Antibody Substitutions Against an IreB Family Regulatory Phosphoprotein

The target is an IreB family regulatory phosphoprotein, or possibly one domain of it: MDNSTITFSLDEVREADMKRILLTVYDALKEKGYNPISQLVGYLLSEDPTYITTHNNARSLIRRIDRDELLKAMVRSYLGE

The starting binder is an antibody Fv: VH: DVQLQESGPSLVKPSQTLSLTCSVTGDSIKKDFWSWIRKFPGNRLEYMGYVLKSGSVLYNPSLKSRISITRDTSKNQYYLDLNSVTTEDTATYYCANFLRDYWGQGTLVTVSA VL: DIVLTQSPATLSVTPGNSVSLSCRASQSVSDYFHWYQQKSHESPRLLIKFVFVRTSGIPSRFSGSGSGTDFTLSINSVETEDFGMYFCQQSYNLIETFGGGTKLEIK

The predicted pose of the binder on its target:
């Protein structure tokens, strides 16, 4: 198995892990009574982690996501890629 | 709701290929990662591999030379082939999605002469 | 491979009492650590994700704790429906691994 194949597979798995974290953060925000989309957008635009509740360790989890990679994944998804 | 169901033979002879099907209803298999997991007698669970959204596969290295996972998006099914089985491959085989919120019922496959 | 070692292998408890199940990783898995429950004749069920987060529908008597290499599942006031197998699982790297399981049984 060459390194090119392994690298491609790693990128795809990392995107899936990012989604797993994002869904967990979404649920934590909803449980605390926030509008999860509004709070996530606020975080993405500002890099201010206080937009994200500490409930269920969500603030710590969201920091594991590379903001650029998340935005790229969201743009690809919206464009149907 | 998403449902997964394993199907295939319950008995396979040593040295043959174990072939199983996971049928998925309620969502398209193109939208998620889909995995095979097995549980040995004695309750040990082992991740076997995924088929990814792209159709690429990732295998547990311990199985790499013997395992093949494929899918047919038109039938909304994905498949496990495990070559050259021995009695040590006797296990209950499960299909499951990436988030593990959907599992099949499991199918026991016995490898015996 | 990251090895997960669960202890004890079997835990006998009278309903109403509380228990703790241990899982130790051979190297840090950060918080990419999850707990599953499997009752007799059922498929595994994701119980707690990312160390602390109960999956939807999981009763509050279940809680997780720990970090890095040492993790604990606590069940306060065990109920009869809680008996079965419990597995830990790491998703820190591509090769997911599971612990050997703890059987929770009636004393």
């Amino acid at each position: 198995m060459d390194n090119s194949t392994i690298t491609f597979s790693l990128d795809e798995v990392r995107e899936a892990d990012m989604k797993r974290i994002l869904l967990t953060v979404y649920d934590a925000l909803k449980e605390k009574g926030y509008n999860p989309i509004s709070q996530l957008v606020g975080y993405l635009l500002s890099e201010d982690p206080t937009y994200i509740t500490t409930h269920n360790n969500a603030r710590s989890l969201i920091r594991r996501i590379d903001r650029d990679e998340l935005l790229k994944a969201m743009v690809r998804s919206y464009l149907g890629e | 709701d998403v449902q997964l169901q394993e199907s295939g033979p319950s008995l396979v002879k040593p040295s043959q290929t174990l072939s199983l099907t996971c049928s998925v209803t309620g969502d398209s298999i193109k939208k998620d990662f889909w995995s095979w997991i097995r549980k040995f007698p004695g309750n040990r669970l082992e991740y076997m591999g995924y088929v990814l959204k792209s159709g690429s596969v990732l295998y547990n290295p311990s199985l790499k030379s013997r395992i093949s996972i494929t899918r047919d998006t038109s039938k909304n099914q994905y498949y496990l082939d495990l070559n050259s089985v021995t009695t040590e491959d006797t296990a209950t085989y499960y299909c499951a999605n990436f988030l593990r919120d959907y599992w099949g019922q499991g199918t026991l496959v016995t490898v015996s002469a | 491979d990251i090895v997960l070692t669960q202890s004890p292998a079997t835990l006998s408890v009278t309903p109403g009492n509380s228990v703790s199940l241990s899982c130790r990783a051979s190297q840090s898995v950060s918080d990419y650590f999850h707990w599953y429950q499997q009752k007799s004749h059922e498929s595994p069920r994701l119980l707690i994700k990312f160390v602390f987060v109960r999956t939807s529908g999981i009763p509050s008597r279940f809680s997780g704790s720990g970090s890095g290499t040492d993790f604990t599942l606590s069940i306060n006031s065990v109920e009869t429906e809680d008996f079965g197998m419990y597995f830990c699982q790491q998703s820190y790297n591509l090769i997911e691994t599971f612990g050997g399981g703890t059987k929770l049984e009636i004393k």

The site is mostly helical. It includes a stretch from Phe8 to Thr24 and a second patch formed by Ser60, Leu61, Arg64 and the loop residues Asn56 and Asn57. Antibody residues carry H: for the heavy chain or L: for the light chain, while target residues have no prefix. Numbering is sequential along each chain and follows no antibody scheme.

All structures and changes in binding here come from computation, not experiment. Each round is compared with the working design, the best obtained up to that point.

1. Problem: H:Leu99 rests against Arg20, and L:Phe50 against Arg20, Ile21 and Leu61. What do H:L99P and L:F50L do together? Solution: The pair ranks lower, and the starting design stays. The variant cannot be placed reliably on the target, so its contacts are unknown. Proline may constrain the heavy-chain loop, and leucine may cover less surface than the ring.

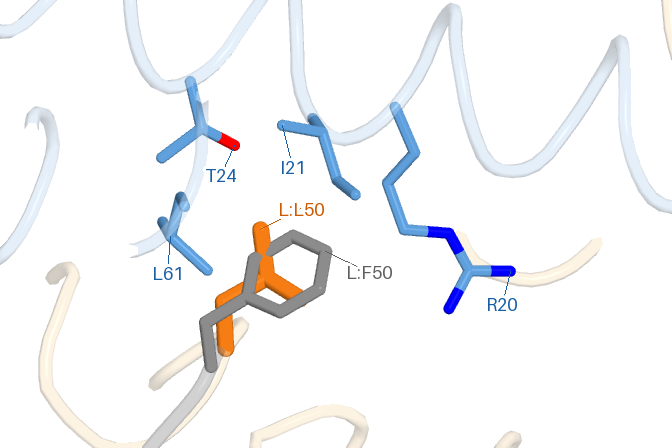
L:F50L on the earlier pose near Arg20, Ile21, Thr24 and Leu61, with the old side chain gray, the new one orange and target residues blue. In every panel, a dashed line is a polar contact in that particular model; the discussion ignores those that don't recur across predictions.

2. Problem: H:Phe98 touches Ala16 and Arg20, while L:Glu96 has no steady partner. How do H:F98Y and L:E96R fare? Solution: They are predicted to stabilize the complex greatly, and both enter the working design. H:Tyr98 hydrogen-bonds to Asp17 and L:Arg96 forms a salt bridge with it, although L:Ser91 loses its bond to Arg20. Giving this target carboxylate complementary partners probably drives the gain, but neither substitution can claim it alone.

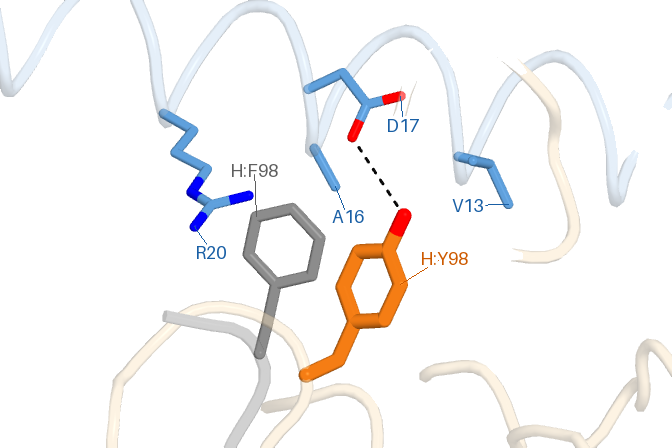
H:F98Y beside Val13, Ala16, Asp17 and Arg20.

3. Problem: L:Asp31 forms a salt bridge with Arg64, and L:Arg96 with Asp17. What follows from L:D31R and L:R96K? Solution: The variant ranks far lower and is dropped. No dependable pose emerges. L:Arg31 would face another positive charge at Arg64, a plausible source of repulsion, while L:Lys96 keeps its charge but changes the reach and bonding geometry.

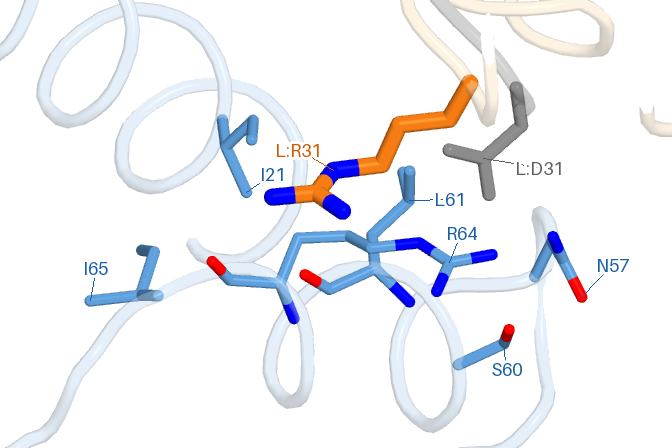
L:D31R laid onto the earlier pose, near Ile21, Ser60, Leu61 and Arg64.

4. Problem: H:Tyr50 contacts Val13, and L:Tyr32 contacts Ile21. What is the effect of H:Y50F with L:Y32Q? Solution: The combination is predicted to be harmful and is set aside. H:Phe50 still meets Val13, but L:Gln32 only grazes Ile21, and H:Tyr98 loses its bond to Asp17. A flexible, polar amide probably covers isoleucine less well than an aromatic ring does.

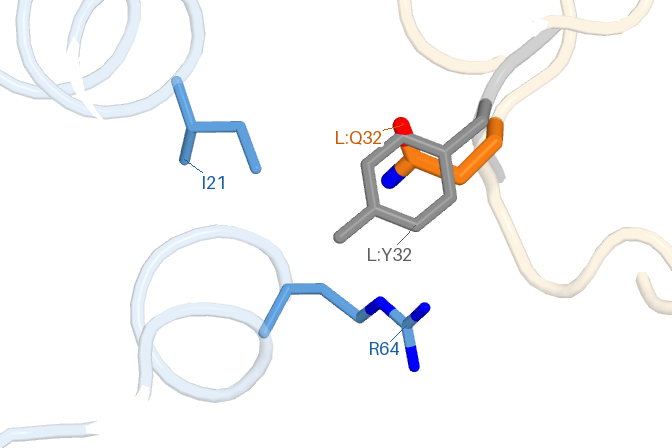
L:Y32Q beside Ile21 and Arg64.

5. Problem: H:Leu58 lies against Ser9, and L:Tyr32 against Ile21. Where do H:L58I and L:Y32F leave the design? Solution: It ranks higher, and both are carried forward. L:Phe32 keeps the Ile21 contact, while H:Ile58 just brushes Ser9 and Val13. Some contacts disappear, including the salt bridge from L:Arg96 to Asp17 and the bond from L:Ser30 to Arg64, so the contacts do not explain the gain. A ring without a hydroxyl may simply suit the nonpolar neighbor.

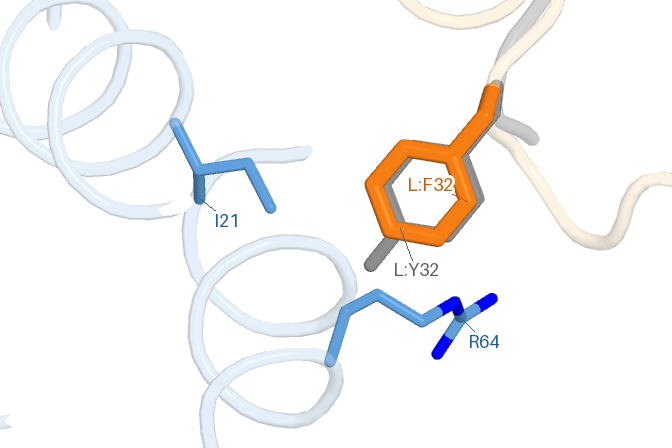
L:Y32F beside Ile21 and Arg64.

6. Problem: L:Asn93 has no steady contact, and L:Arg96 now sits near the like-charged Arg20. What happens with L:N93S and L:R96E? Solution: Strong destabilization is predicted, and neither is kept. The binder's placement is too uncertain to read contacts. Glutamate might seem a natural match for Arg20, but the acidic Asp17 is also nearby and may repel it.

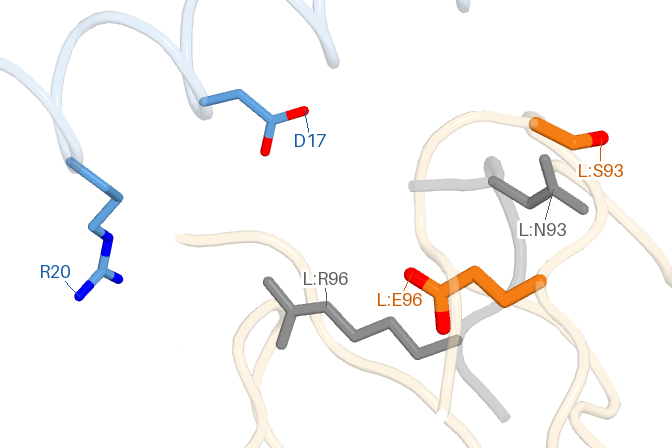
L:R96E and L:N93S with Asp17 and Arg20.

7. Problem: H:Leu99 touches Ala16 and Arg20, and L:Asp31 pairs with Arg64. How does the complex respond to H:L99N and L:D31E? Solution: The pair is predicted to be helpful and joins the working design. H:Asn99 stays against Arg20 and hydrogen-bonds to the Ala16 backbone. L:Glu31 keeps the salt bridge, bonds to Ser60 and touches Leu61, probably thanks to its extra methylene. L:Phe32 also gains Arg64, and L:Phe50 gains Thr24. Either substitution, or both, could be responsible.

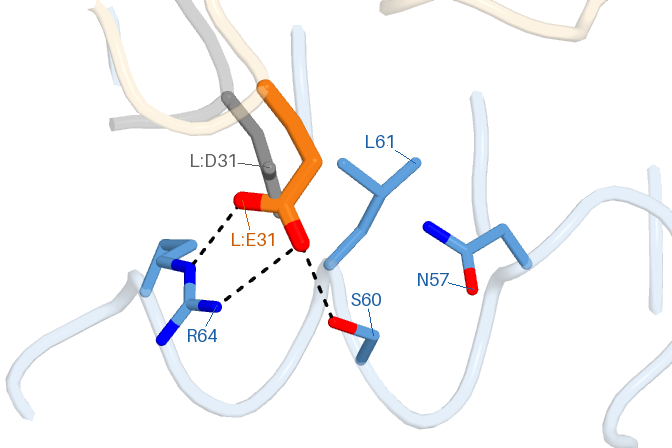
L:D31E among Asn57, Ser60, Leu61 and Arg64.

8. Problem: H:Ile58 lightly touches Ser9 and Val13, while L:Phe32 leans on Ile21 and Arg64. What comes of H:I58E and L:F32P? Solution: This variant ranks much lower and is discarded. H:Glu58 gains a hydrogen bond to Ser9, but L:Pro32 makes no steady contact, and L:Glu31 loses Ser60. The new bond probably cannot repay the loss of the ring, and proline may also reshape the loop.

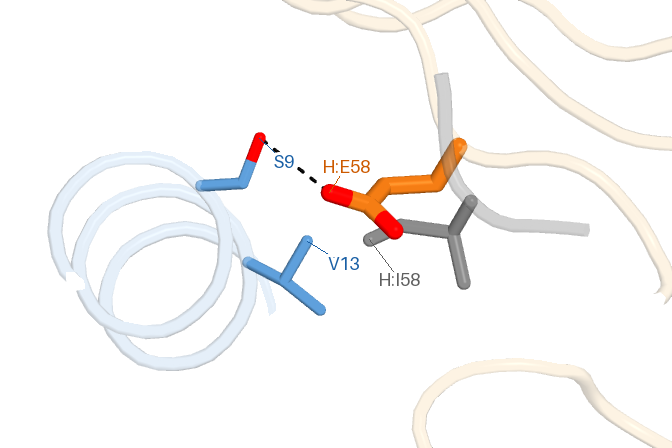
H:I58E beside Ser9 and Val13.

9. Problem: L:His34 hydrogen-bonds to Arg20, and L:Phe50 spans Arg20, Ile21, Thr24 and Leu61. What do L:H34A and L:F50L bring? Solution: They are predicted to destabilize the complex severely, so the working design stands. L:Ala34 has no steady partner, and L:Leu50 retains only Thr24 and Leu61. H:Tyr98 also loses Asp17. Both smaller side chains withdraw from Arg20, which probably leaves it poorly supported.

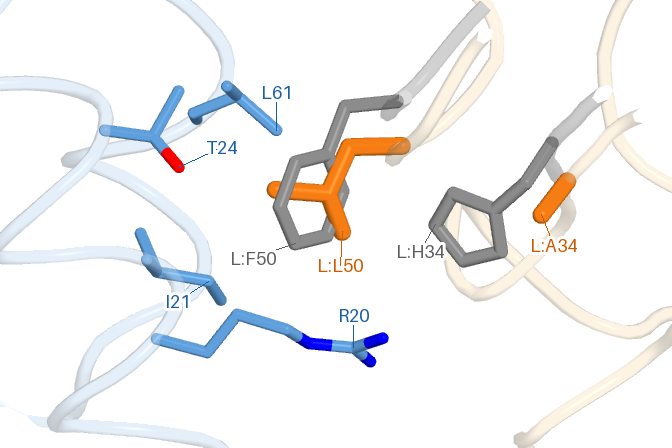
L:F50L and L:H34A with Arg20, Ile21, Thr24 and Leu61.

10. Problem: H:Asn99 engages Ala16 and Arg20, while L:Glu31 engages Ser60, Leu61 and Arg64. How do H:N99S and L:E31G compare? Solution: They rank far lower and are not retained. H:Ser99 only skims Arg20 and Leu23, and L:Gly31 offers just a backbone hydrogen bond to Arg64. L:Phe32 loses Ile21 and Arg64. New contacts from H:Tyr98 and H:Arg100 apparently cannot make up for the lost reach and charge.

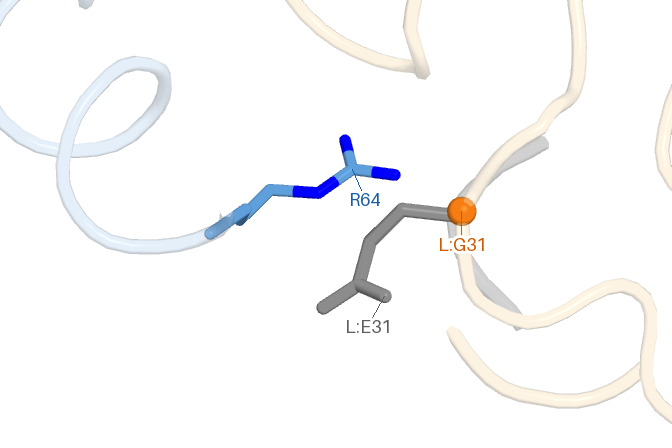
L:E31G near Arg64, with the earlier binder laid onto the new pose.

11. Problem: H:Ser54 bonds to Glu12 through both backbone and side chain, and L:His34 bonds to Arg20. What is the result of H:S54H with L:H34E? Solution: The prediction is that they are harmful, and both are left behind. L:Glu34 does form a salt bridge with Arg20, but H:His54 trades the side-chain bond for simple contact, and H:Asn99 bonds to Arg20 instead of Ala16. Like charges also approach, H:Lys53 near Lys19 and H:Arg100 near Arg20. These costs may outweigh the bridge.

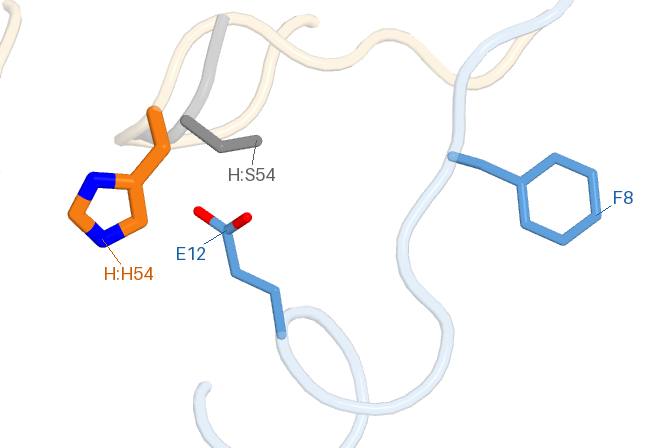
H:S54H beside Phe8 and Glu12.

12. Problem: H:Ser54 bonds to Glu12, and L:Phe32 touches Ile21 and Arg64. What if one hydroxyl is removed and another added, through H:S54A and L:F32Y? Solution: The design falls far lower in rank, and neither change stays. H:Ala54 touches Phe8 but holds Glu12 only through its backbone, and L:Tyr32 keeps Ile21 without Arg64. Hydrogen bonds to Ala16, Asp17 and Arg20 vanish too, suggesting that the disturbance spreads across the interface.

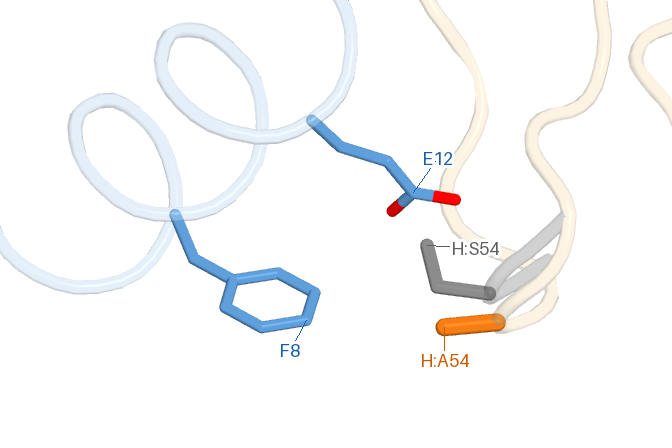
H:S54A beside Phe8 and Glu12.

13. Problem: L:Phe50 covers Arg20, Ile21, Thr24 and Leu61, while L:Ser91 is in slight contact with Arg20. How do the charged substitutions L:F50R and L:S91E perform? Solution: They are predicted to be very harmful and are rejected. The model settles on no trustworthy arrangement. L:Arg50 would bring positive charge beside Arg20 and onto a largely nonpolar patch, and L:Glu91 might be costly to bury.

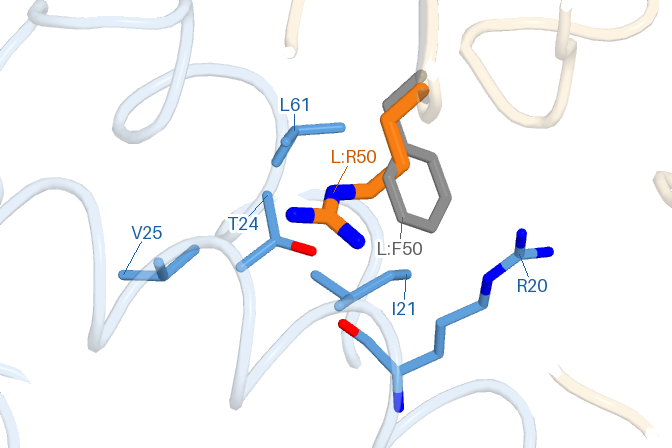
L:F50R laid onto the earlier pose, near Arg20, Ile21, Thr24 and Leu61.

14. Problem: H:Asn99 bonds to the Ala16 backbone and touches Arg20, while L:Val53 sits against Thr24 and Asn56. What do H:N99L and L:V53S yield? Solution: The result ranks lower, leaving the working design unchanged. H:Leu99 touches Ala16 and Arg20 but cannot make the side-chain hydrogen bond. L:Ser53 makes only faint contact with valine's partners, and L:Lys49 loses its bond to Thr24. Lost bonding and looser packing may both contribute.

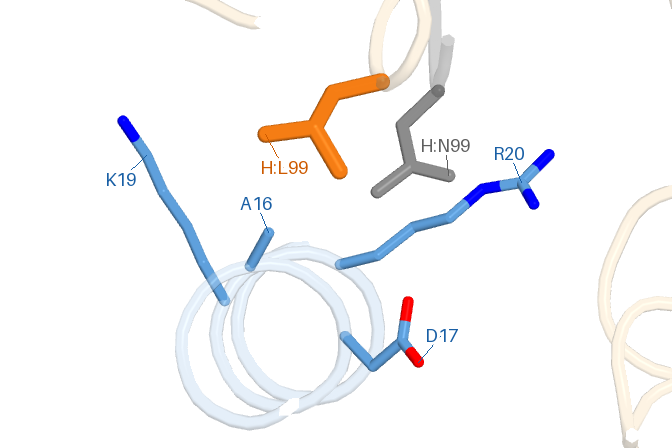
H:N99L among Ala16, Asp17, Lys19 and Arg20.

15. Problem: H:Ser56 grazes Ser9, and L:Glu31 reaches Ser60, Leu61 and Arg64. What happens under H:S56G and L:E31S? Solution: The pair is predicted to destabilize the complex markedly and is not adopted. H:Gly56 has no steady contact. L:Ser31 touches and hydrogen-bonds to Arg64, but gives up the salt bridge, Ser60 and Leu61. Bonds to Ala16 and Asp17 also go. As in round 10, a short neutral residue seems a poor replacement for glutamate.

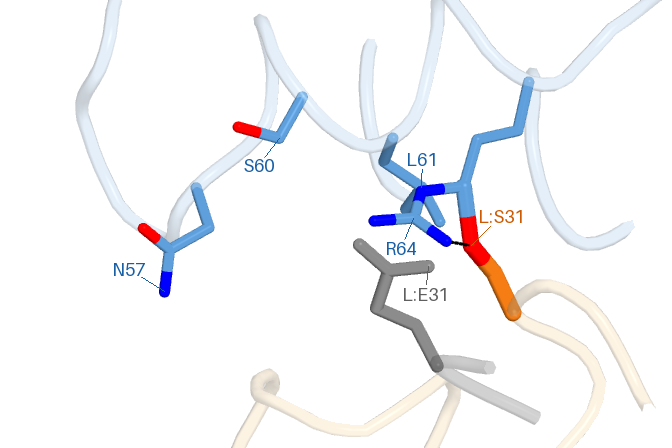
L:E31S among Asn57, Ser60, Leu61 and Arg64.

16. Problem: H:Lys53 bonds to Glu12 through its backbone, and L:Phe50 lies across Arg20, Ile21, Thr24 and Leu61. How do H:K53R and L:F50W rank? Solution: Far lower, and neither is carried forward. H:Arg53 keeps the backbone bond, and L:Trp50 keeps the ring's partners while adding a hydrogen bond to Thr24. Yet H:Tyr98 loses Asp17, H:Asn99 loses Ala16 and L:Phe32 loses Arg64. The larger ring may shift the binder enough to disrupt these other contacts.

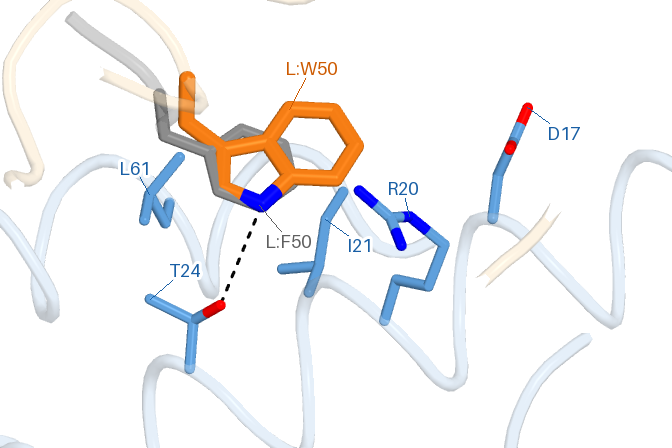
L:F50W among Asp17, Arg20, Ile21, Thr24 and Leu61.

The best design is the one from round 7. It carries H:L58I, H:F98Y, H:L99N, L:D31E, L:Y32F and L:E96R, ranks far higher than the start and has a confidently predicted interface.

Its sequence is: VH: DVQLQESGPSLVKPSQTLSLTCSVTGDSIKKDFWSWIRKFPGNRLEYMGYVLKSGSVIYNPSLKSRISITRDTSKNQYYLDLNSVTTEDTATYYCANYNRDYWGQGTLVTVSA VL: DIVLTQSPATLSVTPGNSVSLSCRASQSVSEFFHWYQQKSHESPRLLIKFVFVRTSGIPSRFSGSGSGTDFTLSINSVETEDFGMYFCQQSYNLIRTFGGGTKLEIK

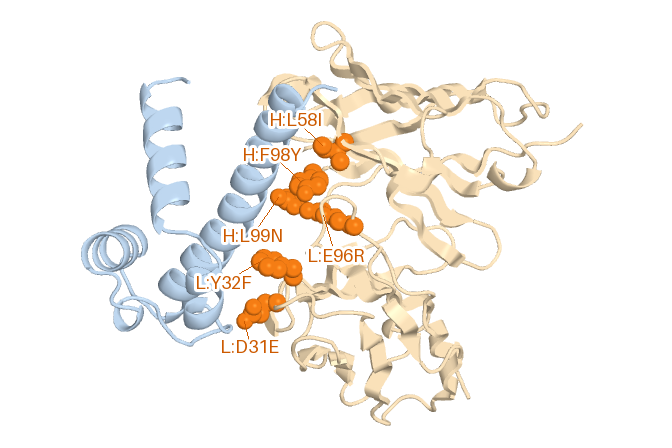
The whole final complex, with the target pale blue, the binder pale orange and side chains that differ from the start as orange spheres.

What does this target want from a binder? Substitutions came in pairs, so preferences at single positions remain inferences. Along the first helix, the predictions favor well-placed hydrogen-bonding groups: H:Ser54 for Glu12, H:Asn99 for the Ala16 backbone, H:Tyr98 for Asp17 and L:His34 for Arg20. H:Phe33, H:Tyr50, H:Leu52 and L:Leu94 supply nonpolar cover around Val13.

Toward the second patch, they favor phenylalanine at L:32 against Ile21 and Arg64, phenylalanine at L:50 across Arg20, Ile21, Thr24 and Leu61, and valine at L:53 beside Thr24 and Asn56. At L:31 they favor an acid, with glutamate long enough to reach Ser60 as well as Arg64. Arginine is the preferred residue among those tried at L:96, although its salt bridge to Asp17 does not persist.

The predictions argue against positive or short neutral residues at L:31, smaller, larger or charged replacements at L:50, and proline at L:32 or H:99. They also discourage gaining one hydrogen bond or salt bridge at the expense of the contacts already in place.